# Editing a minibinder against a bacterial acylphosphatase

The target is a bacterial acylphosphatase: MLQYKLKIVGVVQGVGFRYFVRQKATRLELTGAVWNCPDGSVEVVVQGEQALLDQLVEQCKLGPAYSKVATVDVEREEVCDNLMGFEIRR

The starting minibinder is: SLKEFQSLIKPLVVEARKAFKEGGEEGVVAFLEEVVESTPDPTKAEDIYFAMQDGIFDSPDPNEEIIDIKDKHSVKVEKIIDKKKAEKEANQ

In silico complex, binder last:
Amino acid sequence: MLQYKLKIVGVVQGVGFRYFVRQKATRLELTGAVWNCPDGSVEVVVQGEQALLDQLVEQCKLGPAYSKVATVDVEREEVCDNLMGFEIRR
Amino acid sequence: SLKEFQSLIKPLVVEARKAFKEGGEEGVVAFLEEVVESTPDPTKAEDIYFAMQDGIFDSPDPNEEIIDIKDKHSVKVEKIIDKKKAEKEANQ
């Protein structure tokens, strides 16, 4: 069980990105959350097996059709609490 | 173009929020199913689906309710999209 924090920069808000991430993460059985940031980025916290986390990262580099992903910054974090499900946060 | 896509999405989000007021989360899901069913291209249907949910979640009016469709209801719409994708692959 690992935890990743992603910061996704580009044309990534208002294009369905958060729901794209929720679908992909849910299908990989990953848990966590995704939200829009005031600086225009999307951030994700996600827990699971490394191989599945890495697959989600590759999906985020692609994004939904009308997104333009400039960068995906990945940080490995300490797992303090197990997250349940995958949610969109405000 | 992104601008044309966003112009398509805005009125659909308005209709989805009306469906929520009339029938709650089930009403929104029924409308999403209708939009996805009526969109022949499964890739476009999926793009519209993600963008509609995004717009529905983010109210332009701070007095409007937050609407987030639960995973169990999202699966219903996603199965329609997946069926269309499978049918497209079988016909190629």
């Amino acid at each position: 069980m690992l935890q990743y924090k992603l910061k996704i920069v580009g044309v990534v808000q208002g294009v369905g990105f958060r729901y794209f991430v929720r679908q992909k993460a849910t299908r990989l059985e990953l848990t966590g959350a995704v939200w829009n940031c005031p600086d225009g980025s999307v951030e994700v916290v996600v827990q699971g097996e490394q191989a599945l986390l890495d697959q989600l990262v590759e999906q985020c580099k692609l994004g939904p059709a009308y997104s333009k992903v400039a960068t995906v910054d990945v940080e490995r974090e300490e797992v303090c609490d197990n997250l349940m499900g995958f949610e969109i946060r405000r | 173009s992104l601008k044309e896509f966003q112009s398509l999405i805005k009125p659909l989000v308005v209709e989805a929020r009306k469906a929520f007021k009339e029938g709650g989360e089930e009403g929104v899901v029924a409308f999403l199913e209708e939009v996805v069913e009526s969109t022949p291209d499964p890739t476009k249907a999926e793009d519209i689906y993600f963008a509609m949910q995004d717009g529905i979640f983010d109210s332009p009016d701070p007095n409007e309710e937050i609407i987030d469709i639960k995973d169990k209801h999202s699966v219903k719409v996603e199965k329609i999209i997946d069926k269309k994708k499978a049918e497209k692959e079988a016909n190629q």

Every structure and outcome here is a computed prediction, and nothing comes from measurement.

1. Q: In the starting design, our first reference, binder Phe50 rests against target Gly16, Tyr19, Phe20 and Gln23. Binder Phe57 touches target Tyr19, Ile88 and Arg90, and binder Asp82 pairs with target Arg27. Would F50W+F57Q+D82E make a stronger or weaker binder? A: Much weaker, by prediction, so the reference stays. The variant cannot be placed reliably on the target. Disturbing both phenylalanines may be the cause, but no single swap can be blamed.

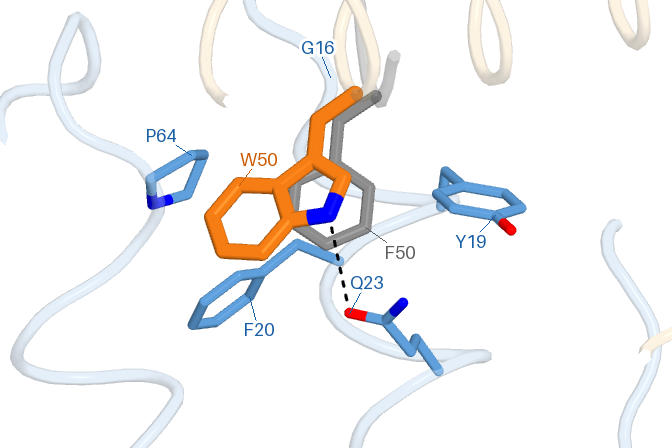
F50W beside target Gly16, Tyr19, Phe20 and Gln23, with the old side chain gray, the new one orange and target residues blue. Here and below, any dashes link polar atoms that lie close in one sampled model; the text follows the consensus of the predictions, so the two can differ.

2. Q: Binder Ser7, Tyr49 and Val75 sit on separate helices, none in lasting contact with the target. Does S7K+Y49L+V75E bind more tightly or more loosely than the reference? A: More tightly, as modelled, and it becomes the reference. The new side chains make no lasting contact either, although binder Asp71 now packs against target Arg22. The contacts do little to explain the gain.

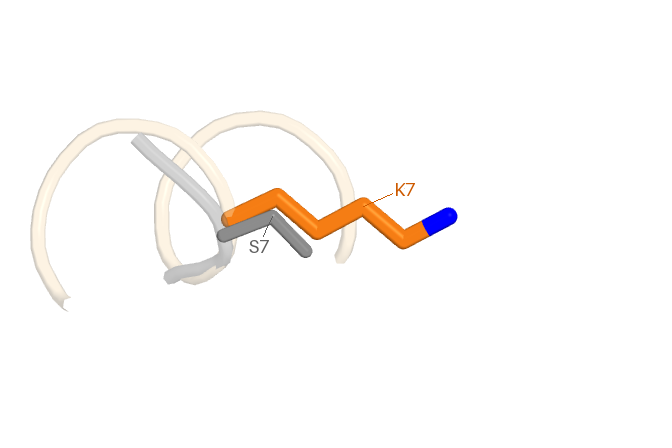
S7K, with no target residue near enough to draw.

3. Q: Binder Phe5, in helix 1, touches target Tyr66, while binder Gln53, in helix 3, touches target Tyr19. Which direction does binding move with F5N+Q53R? A: Sharply downward, in the prediction. Both positions keep their partners, but binder Arg53 brings positive charge close to target Arg22, which loses its bonds to binder Asp68 and Ile69. Repulsion is a plausible cause, though removing the binder's Phe5 ring may also matter.

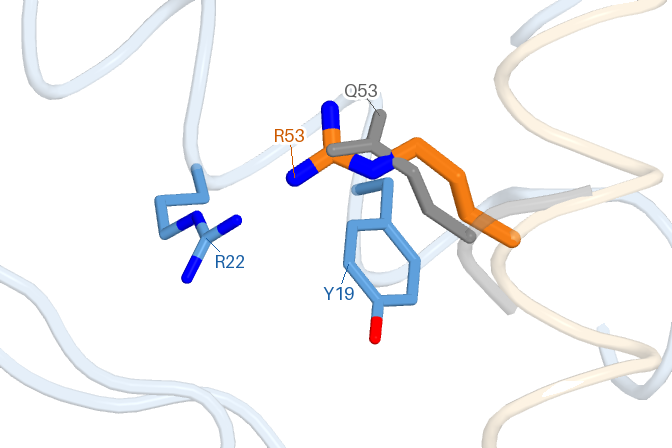
Q53R with target Tyr19 and Arg22.

4. Q: Binder Asp54, in helix 3, hydrogen-bonds to the backbone of target Gly16 and forms a salt bridge with target Arg18. Is complex formation favoured or disfavoured by D54T? A: Strongly disfavoured, the computation says, and no reliable bound arrangement emerges. Threonine is neutral and branches close to the backbone, so it probably cannot replace a carboxylate that serves both the loop and the arginine.

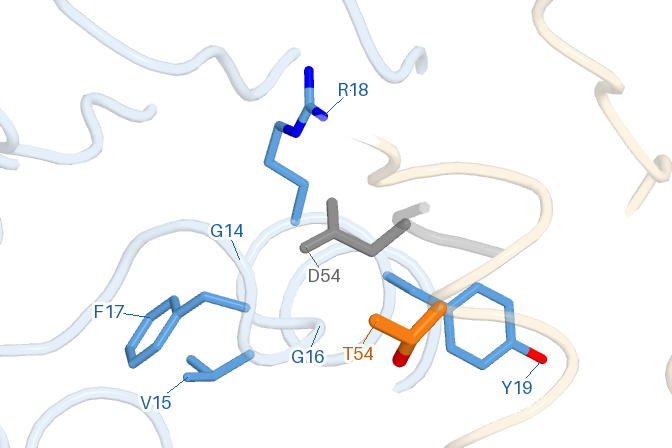
D54T against the target stretch from Gly14 to Tyr19.

5. Q: Binder Asp47, earlier in helix 3, leans on target Ala65. If D47G were made, would you expect a stronger or weaker binder? A: Neither; predicted binding is comparable, and the swap is not kept. Glycine only grazes target Val15, Ala65 and Tyr66. Binder Leu2, Gln6 and Lys44 gain contacts with target Val11, Gly14 and Tyr66 respectively, while binder Glu46 loses its hydrogen bond to target Gln23. These changes may cancel out.

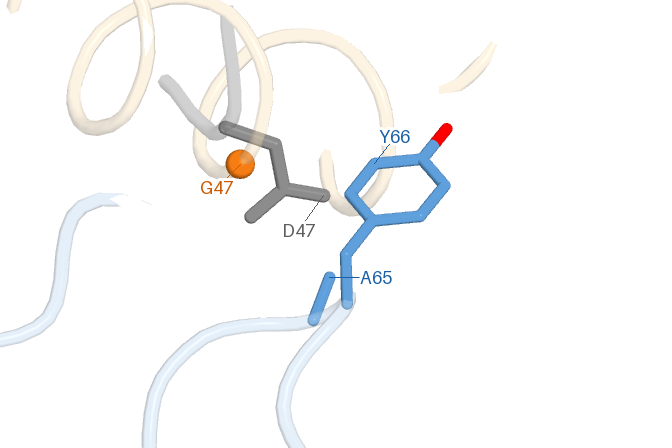
D47G near target Ala65 and Tyr66.

6. Q: Binder Asp47 therefore still touches target Ala65. Does D47S bind more tightly or more loosely than the reference? A: Neither; it is predicted to bind about as well, and the reference stands. Serine touches target Tyr66 instead, and the bond from binder Glu46 to target Gln23 again disappears. The acid at this position seems dispensable.

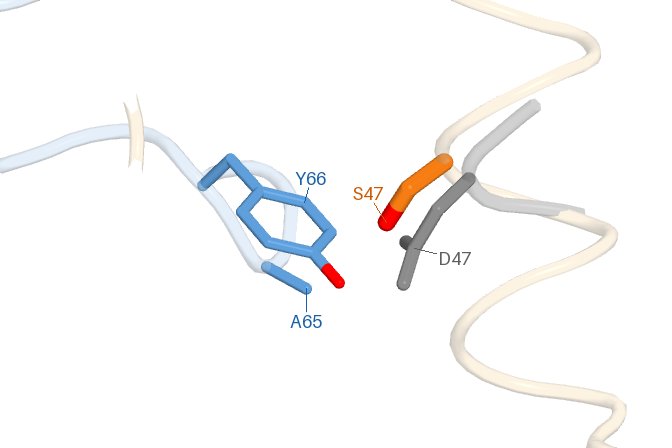
D47S near target Ala65 and Tyr66.

7. Q: Binder Ser1 brushes target Tyr66, and binder Asp54 and Asp58 both pair with target Arg18, the former also holding target Gly16. Which way does binding move with S1N+D54T+D58S? A: Steeply downward, as computed, with no dependable pose. D54T was already very damaging alone, so this says little about the other swaps.

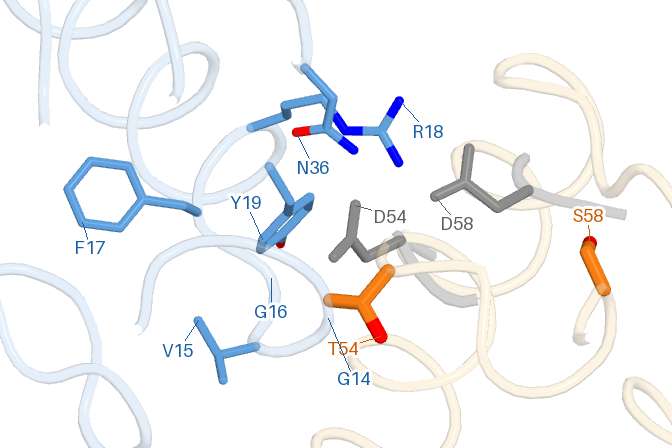
D54T+D58S with target Gly14 through Tyr19 and Asn36.

8. Q: Binder Phe5 lies on target Tyr66, binder Glu46 hydrogen-bonds to target Gln23, and binder Lys70 just reaches target Arg22. Is the complex favoured or disfavoured by F5S+E46Y+K70W? A: Strongly disfavoured, by prediction. Binder Ser5 still touches target Tyr66, and binder Tyr46 lies against target Gln23 and bonds to target Arg27. Binder Trp70 finds no stable partner, and binder Asp68 releases target Tyr19 and Arg22. Serine presumably buries less surface than phenylalanine, but its share of the loss is unknown.

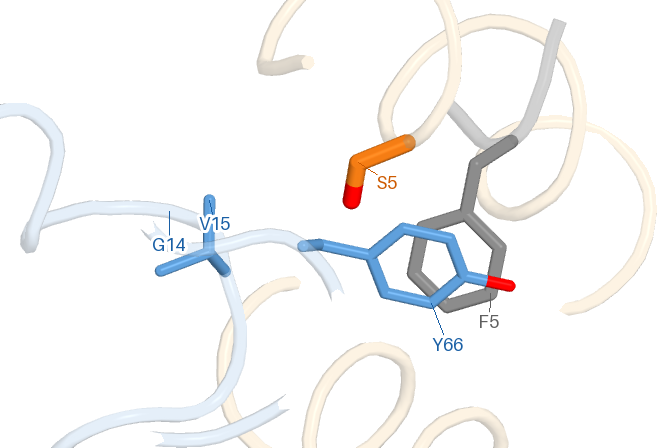
F5S beside target Gly14, Val15 and Tyr66.

9. Q: Binder Phe57, in helix 3, nestles against target Tyr19, Ile88 and Arg90. Would F57W give a stronger or weaker binder? A: Weaker, in the model. Tryptophan keeps target Ile88 and Arg90 but loses target Tyr19, and binder Asp71 stops packing against target Arg22. The larger ring probably fits this space less well.

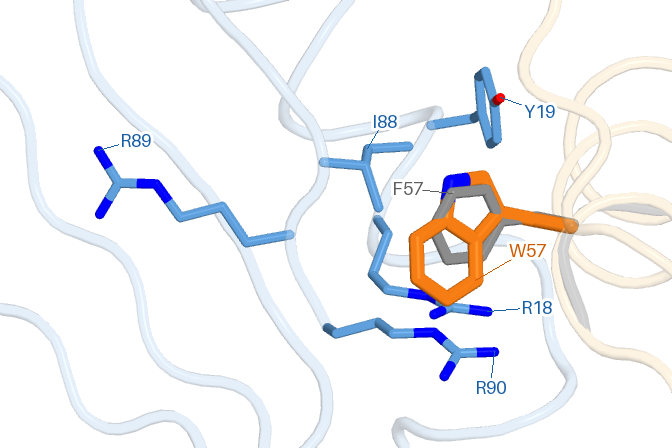
F57W among target Arg18, Tyr19, Ile88 and Arg90.

10. Q: Binder Phe50 covers target Gly16, Tyr19, Phe20 and Gln23. Does F50M bind more tightly or more loosely than the reference? A: Far more loosely, the prediction says. Methionine keeps the helix contacts but misses target Gly16, and target Tyr19 now packs against binder Asp54 rather than binder Phe57. Hydrophobicity alone seems insufficient: a flat phenyl ring may span loop and helix better than a flexible chain.

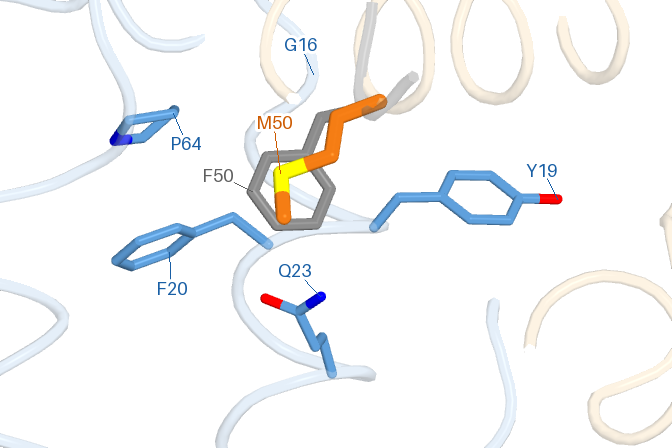
F50M facing target Gly16, Tyr19, Phe20 and Gln23.

11. Q: Binder Phe50 and Phe57 both touch target Tyr19, and the backbone of binder Ile69 bonds to target Arg22. Which direction does binding move with F50I+F57L+I69A? A: Far downward, as modelled, and the binder has no trustworthy placement. All the new side chains are smaller, and the aliphatic replacements may leave gaps where the rings sat, though their effects cannot be separated.

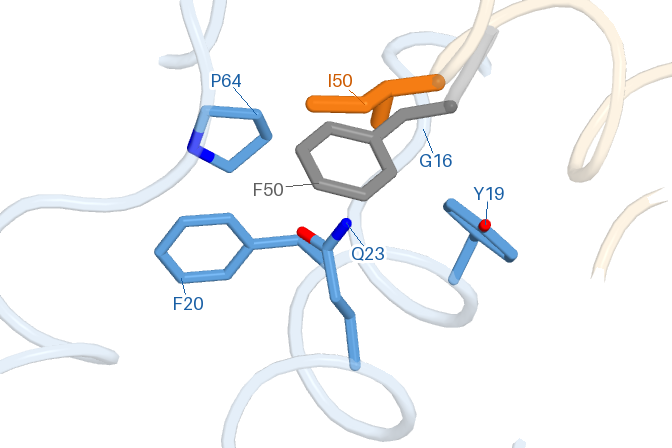
F50I with target Gly16, Tyr19, Phe20 and Gln23.

12. Q: Binder Leu2 skims target Val11, Val15 and Tyr66, and binder Gln53 rests on target Tyr19. Is complex formation favoured or disfavoured by L2N+Q53I? A: Heavily disfavoured, by computation, leaving no reliable structure to explain why. Both variants that change binder Gln53 have fared badly, which hints at a sensitive position, but each also carries another swap.

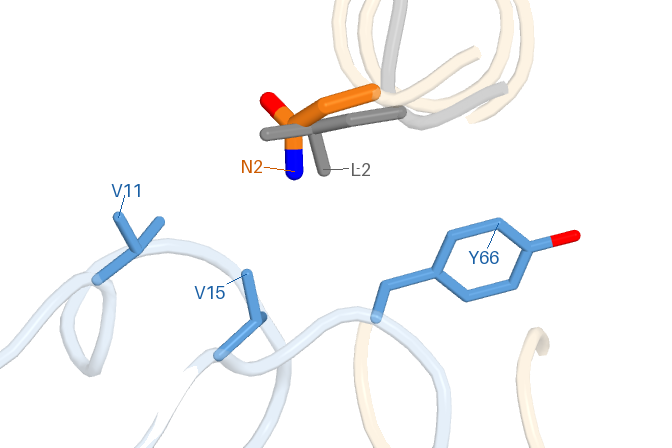
L2N near target Val11, Val15 and Tyr66.

13. Q: Binder Leu2 lightly touches target Val11, Val15 and Tyr66, and binder Ala51 grazes target Gly16, beside the patch under binder Phe50. Would L2E+F50I+A51T make a stronger or weaker binder? A: Weaker, as predicted. Binder Glu2 has no lasting partner, while binder Thr51 meets target Val15 and Tyr66. Binder Ile50 misses target Tyr19, and binder Phe57 no longer packs against target Ile88 and Arg90. The lost aromatic packing may outweigh the new contacts.

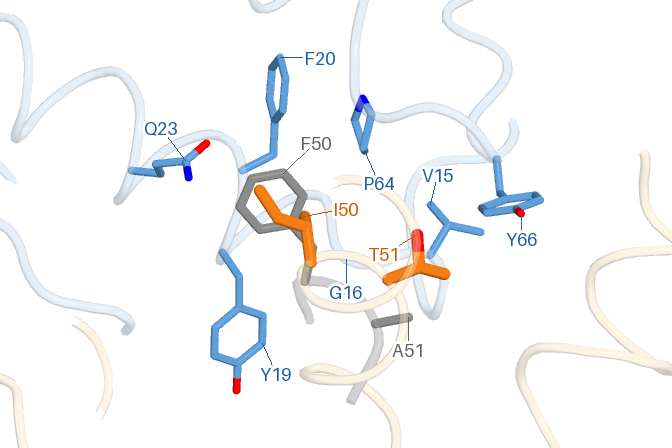
F50I+A51T with target Val15, Gly16, Tyr19, Phe20, Gln23 and Tyr66.

14. Q: Binder Lys70, in helix 4, makes only glancing contact with target Arg22. Does K70I bind more tightly or more loosely than the reference? A: More tightly, by prediction, and it becomes the reference. The isoleucine has no lasting target contact. Binder Asp47 gains contacts with target Pro64 and the Ala65 backbone, and binder Ala51 with target Val15, while binder Asp68 lets go of target Tyr19 and Arg22. Removing a positive charge near an arginine may ease repulsion and let the binder settle differently.

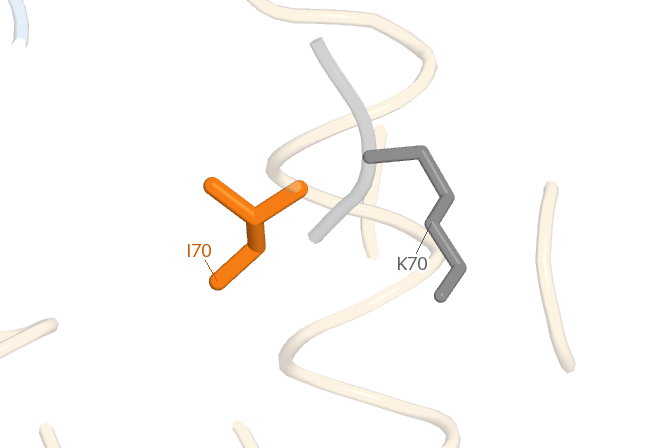
K70I, with the old binder laid onto the new pose and no target residue near enough to draw.

15. Q: Binder Phe5 touches target Tyr66, binder Asp54 holds target Gly16 and Arg18, and binder Phe57 lies on target Ile88 and Arg90. Which way does binding move with F5Y+D54E+F57H? A: Sharply downward, as computed. Yet binder Glu54 bonds to the target backbone from Gly14 to Arg18 and keeps the salt bridge, binder Tyr5 adds target Val15, and binder His57 engages target Tyr19 and Arg90. Packing against target Ile88 is lost, as is the bridge from binder Glu64 to target Arg90, but the contacts do not readily explain so large a drop.

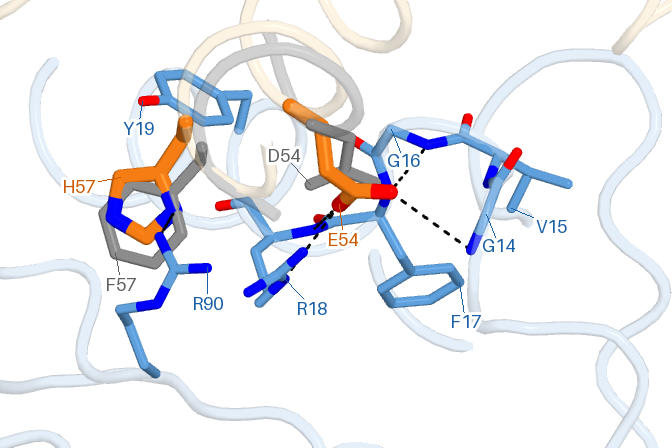
D54E+F57H with target Gly14 through Tyr19 and Arg90.

16. Q: Binder Glu46 bonds to target Gln23, and binder Phe57 sits against target Ile88 and Arg90. Is the complex favoured or disfavoured by E46Y+F57D? A: Strongly disfavoured, in the model. Binder Asp57 forms salt bridges with target Arg18 and Arg90 and bonds to target Tyr19. Binder Tyr46 bonds to target Arg27, which loses its bridge to binder Asp82. Charge pairs may be a poor trade for ring packing, though either swap could be responsible.

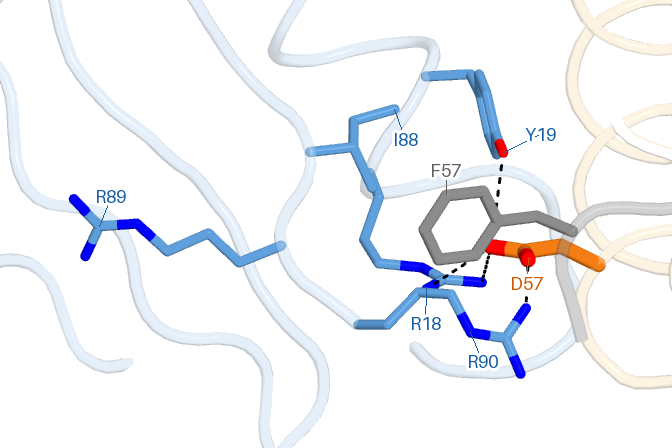
F57D among target Arg18, Tyr19, Ile88 and Arg90.

17. Q: Binder Asp47 now touches target Pro64 and Ala65, while binder Lys84, in helix 4, has no lasting target contact. Would D47G+K84E give a stronger or weaker binder? A: Stronger, by prediction, and it becomes the reference. Glycine only brushes the target loops, but binder Gln6 bonds to the backbone of target Gly14, binder Lys44 meets target Tyr66, and binder Glu46 trades target Gln23 for target Lys24. D47G alone made no clear difference on an earlier reference, so the gain may involve K84E complementing a positively charged site, or the changed background.

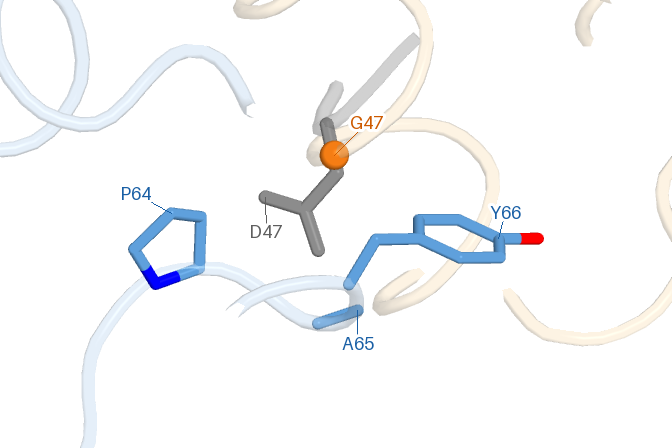
D47G beside target Pro64, Ala65 and Tyr66.

18. Q: Binder Phe5 lies against target Val15 and Tyr66, and binder Asp58 pairs with target Arg18. Does F5L+D58N bind more tightly or more loosely than the reference? A: More loosely, as modelled, so the reference stays. Leucine keeps both partners, while asparagine turns the salt bridge into a hydrogen bond. The missing charge, the missing ring or both may account for the decline.

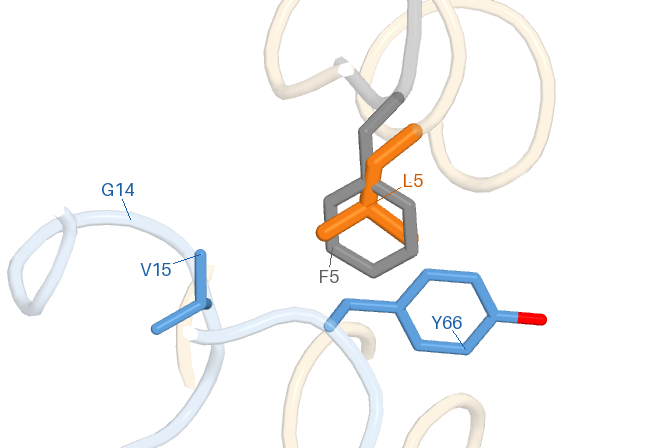
F5L beside target Gly14, Val15 and Tyr66.

The best design overall carries S7K+D47G+Y49L+K70I+V75E+K84E and is predicted to bind far better than the start, with a confidently modelled interface: SLKEFQKLIKPLVVEARKAFKEGGEEGVVAFLEEVVESTPDPTKAEGILFAMQDGIFDSPDPNEEIIDIIDKHSEKVEKIIDKEKAEKEANQ

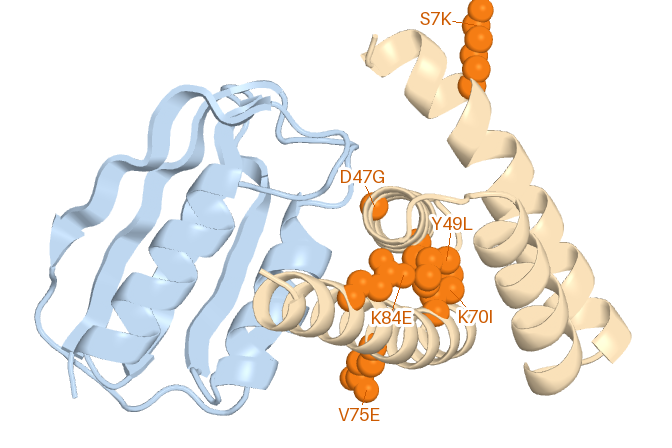
The whole final complex, with the target pale blue, the binder pale orange and the side chains that differ from the start as orange spheres.

For this target, the predictions favour an interface built on binder helix 3. They want phenylalanine at binder position 50, over target Gly16, Tyr19, Phe20 and Gln23, and again at position 57, against target Arg18, Tyr19, Ile88 and Arg90. Between the rings, binder Asp54 engages the backbone of target Gly16 and the charge of target Arg18. Single swaps support each of these choices. Evidence for keeping binder Phe5, Gln53 and Asp58 is less direct, because they change only alongside other residues.

Around that core, the predictions favour acids facing the target's basic side chains: binder Glu46, Asp71, Glu78 and Asp82 meet the patch formed by target Arg22, Lys24 and Arg27. Binder position 47 tolerates a small neutral residue, and position 70 does better with isoleucine than with lysine. The predictions argue against placing positive charge near target Arg22, resizing the core rings, or taking extra hydrogen bonds as proof of improvement. Every predicted gain leaves the core residues intact and comes from swaps at the edge of the interface or beyond it.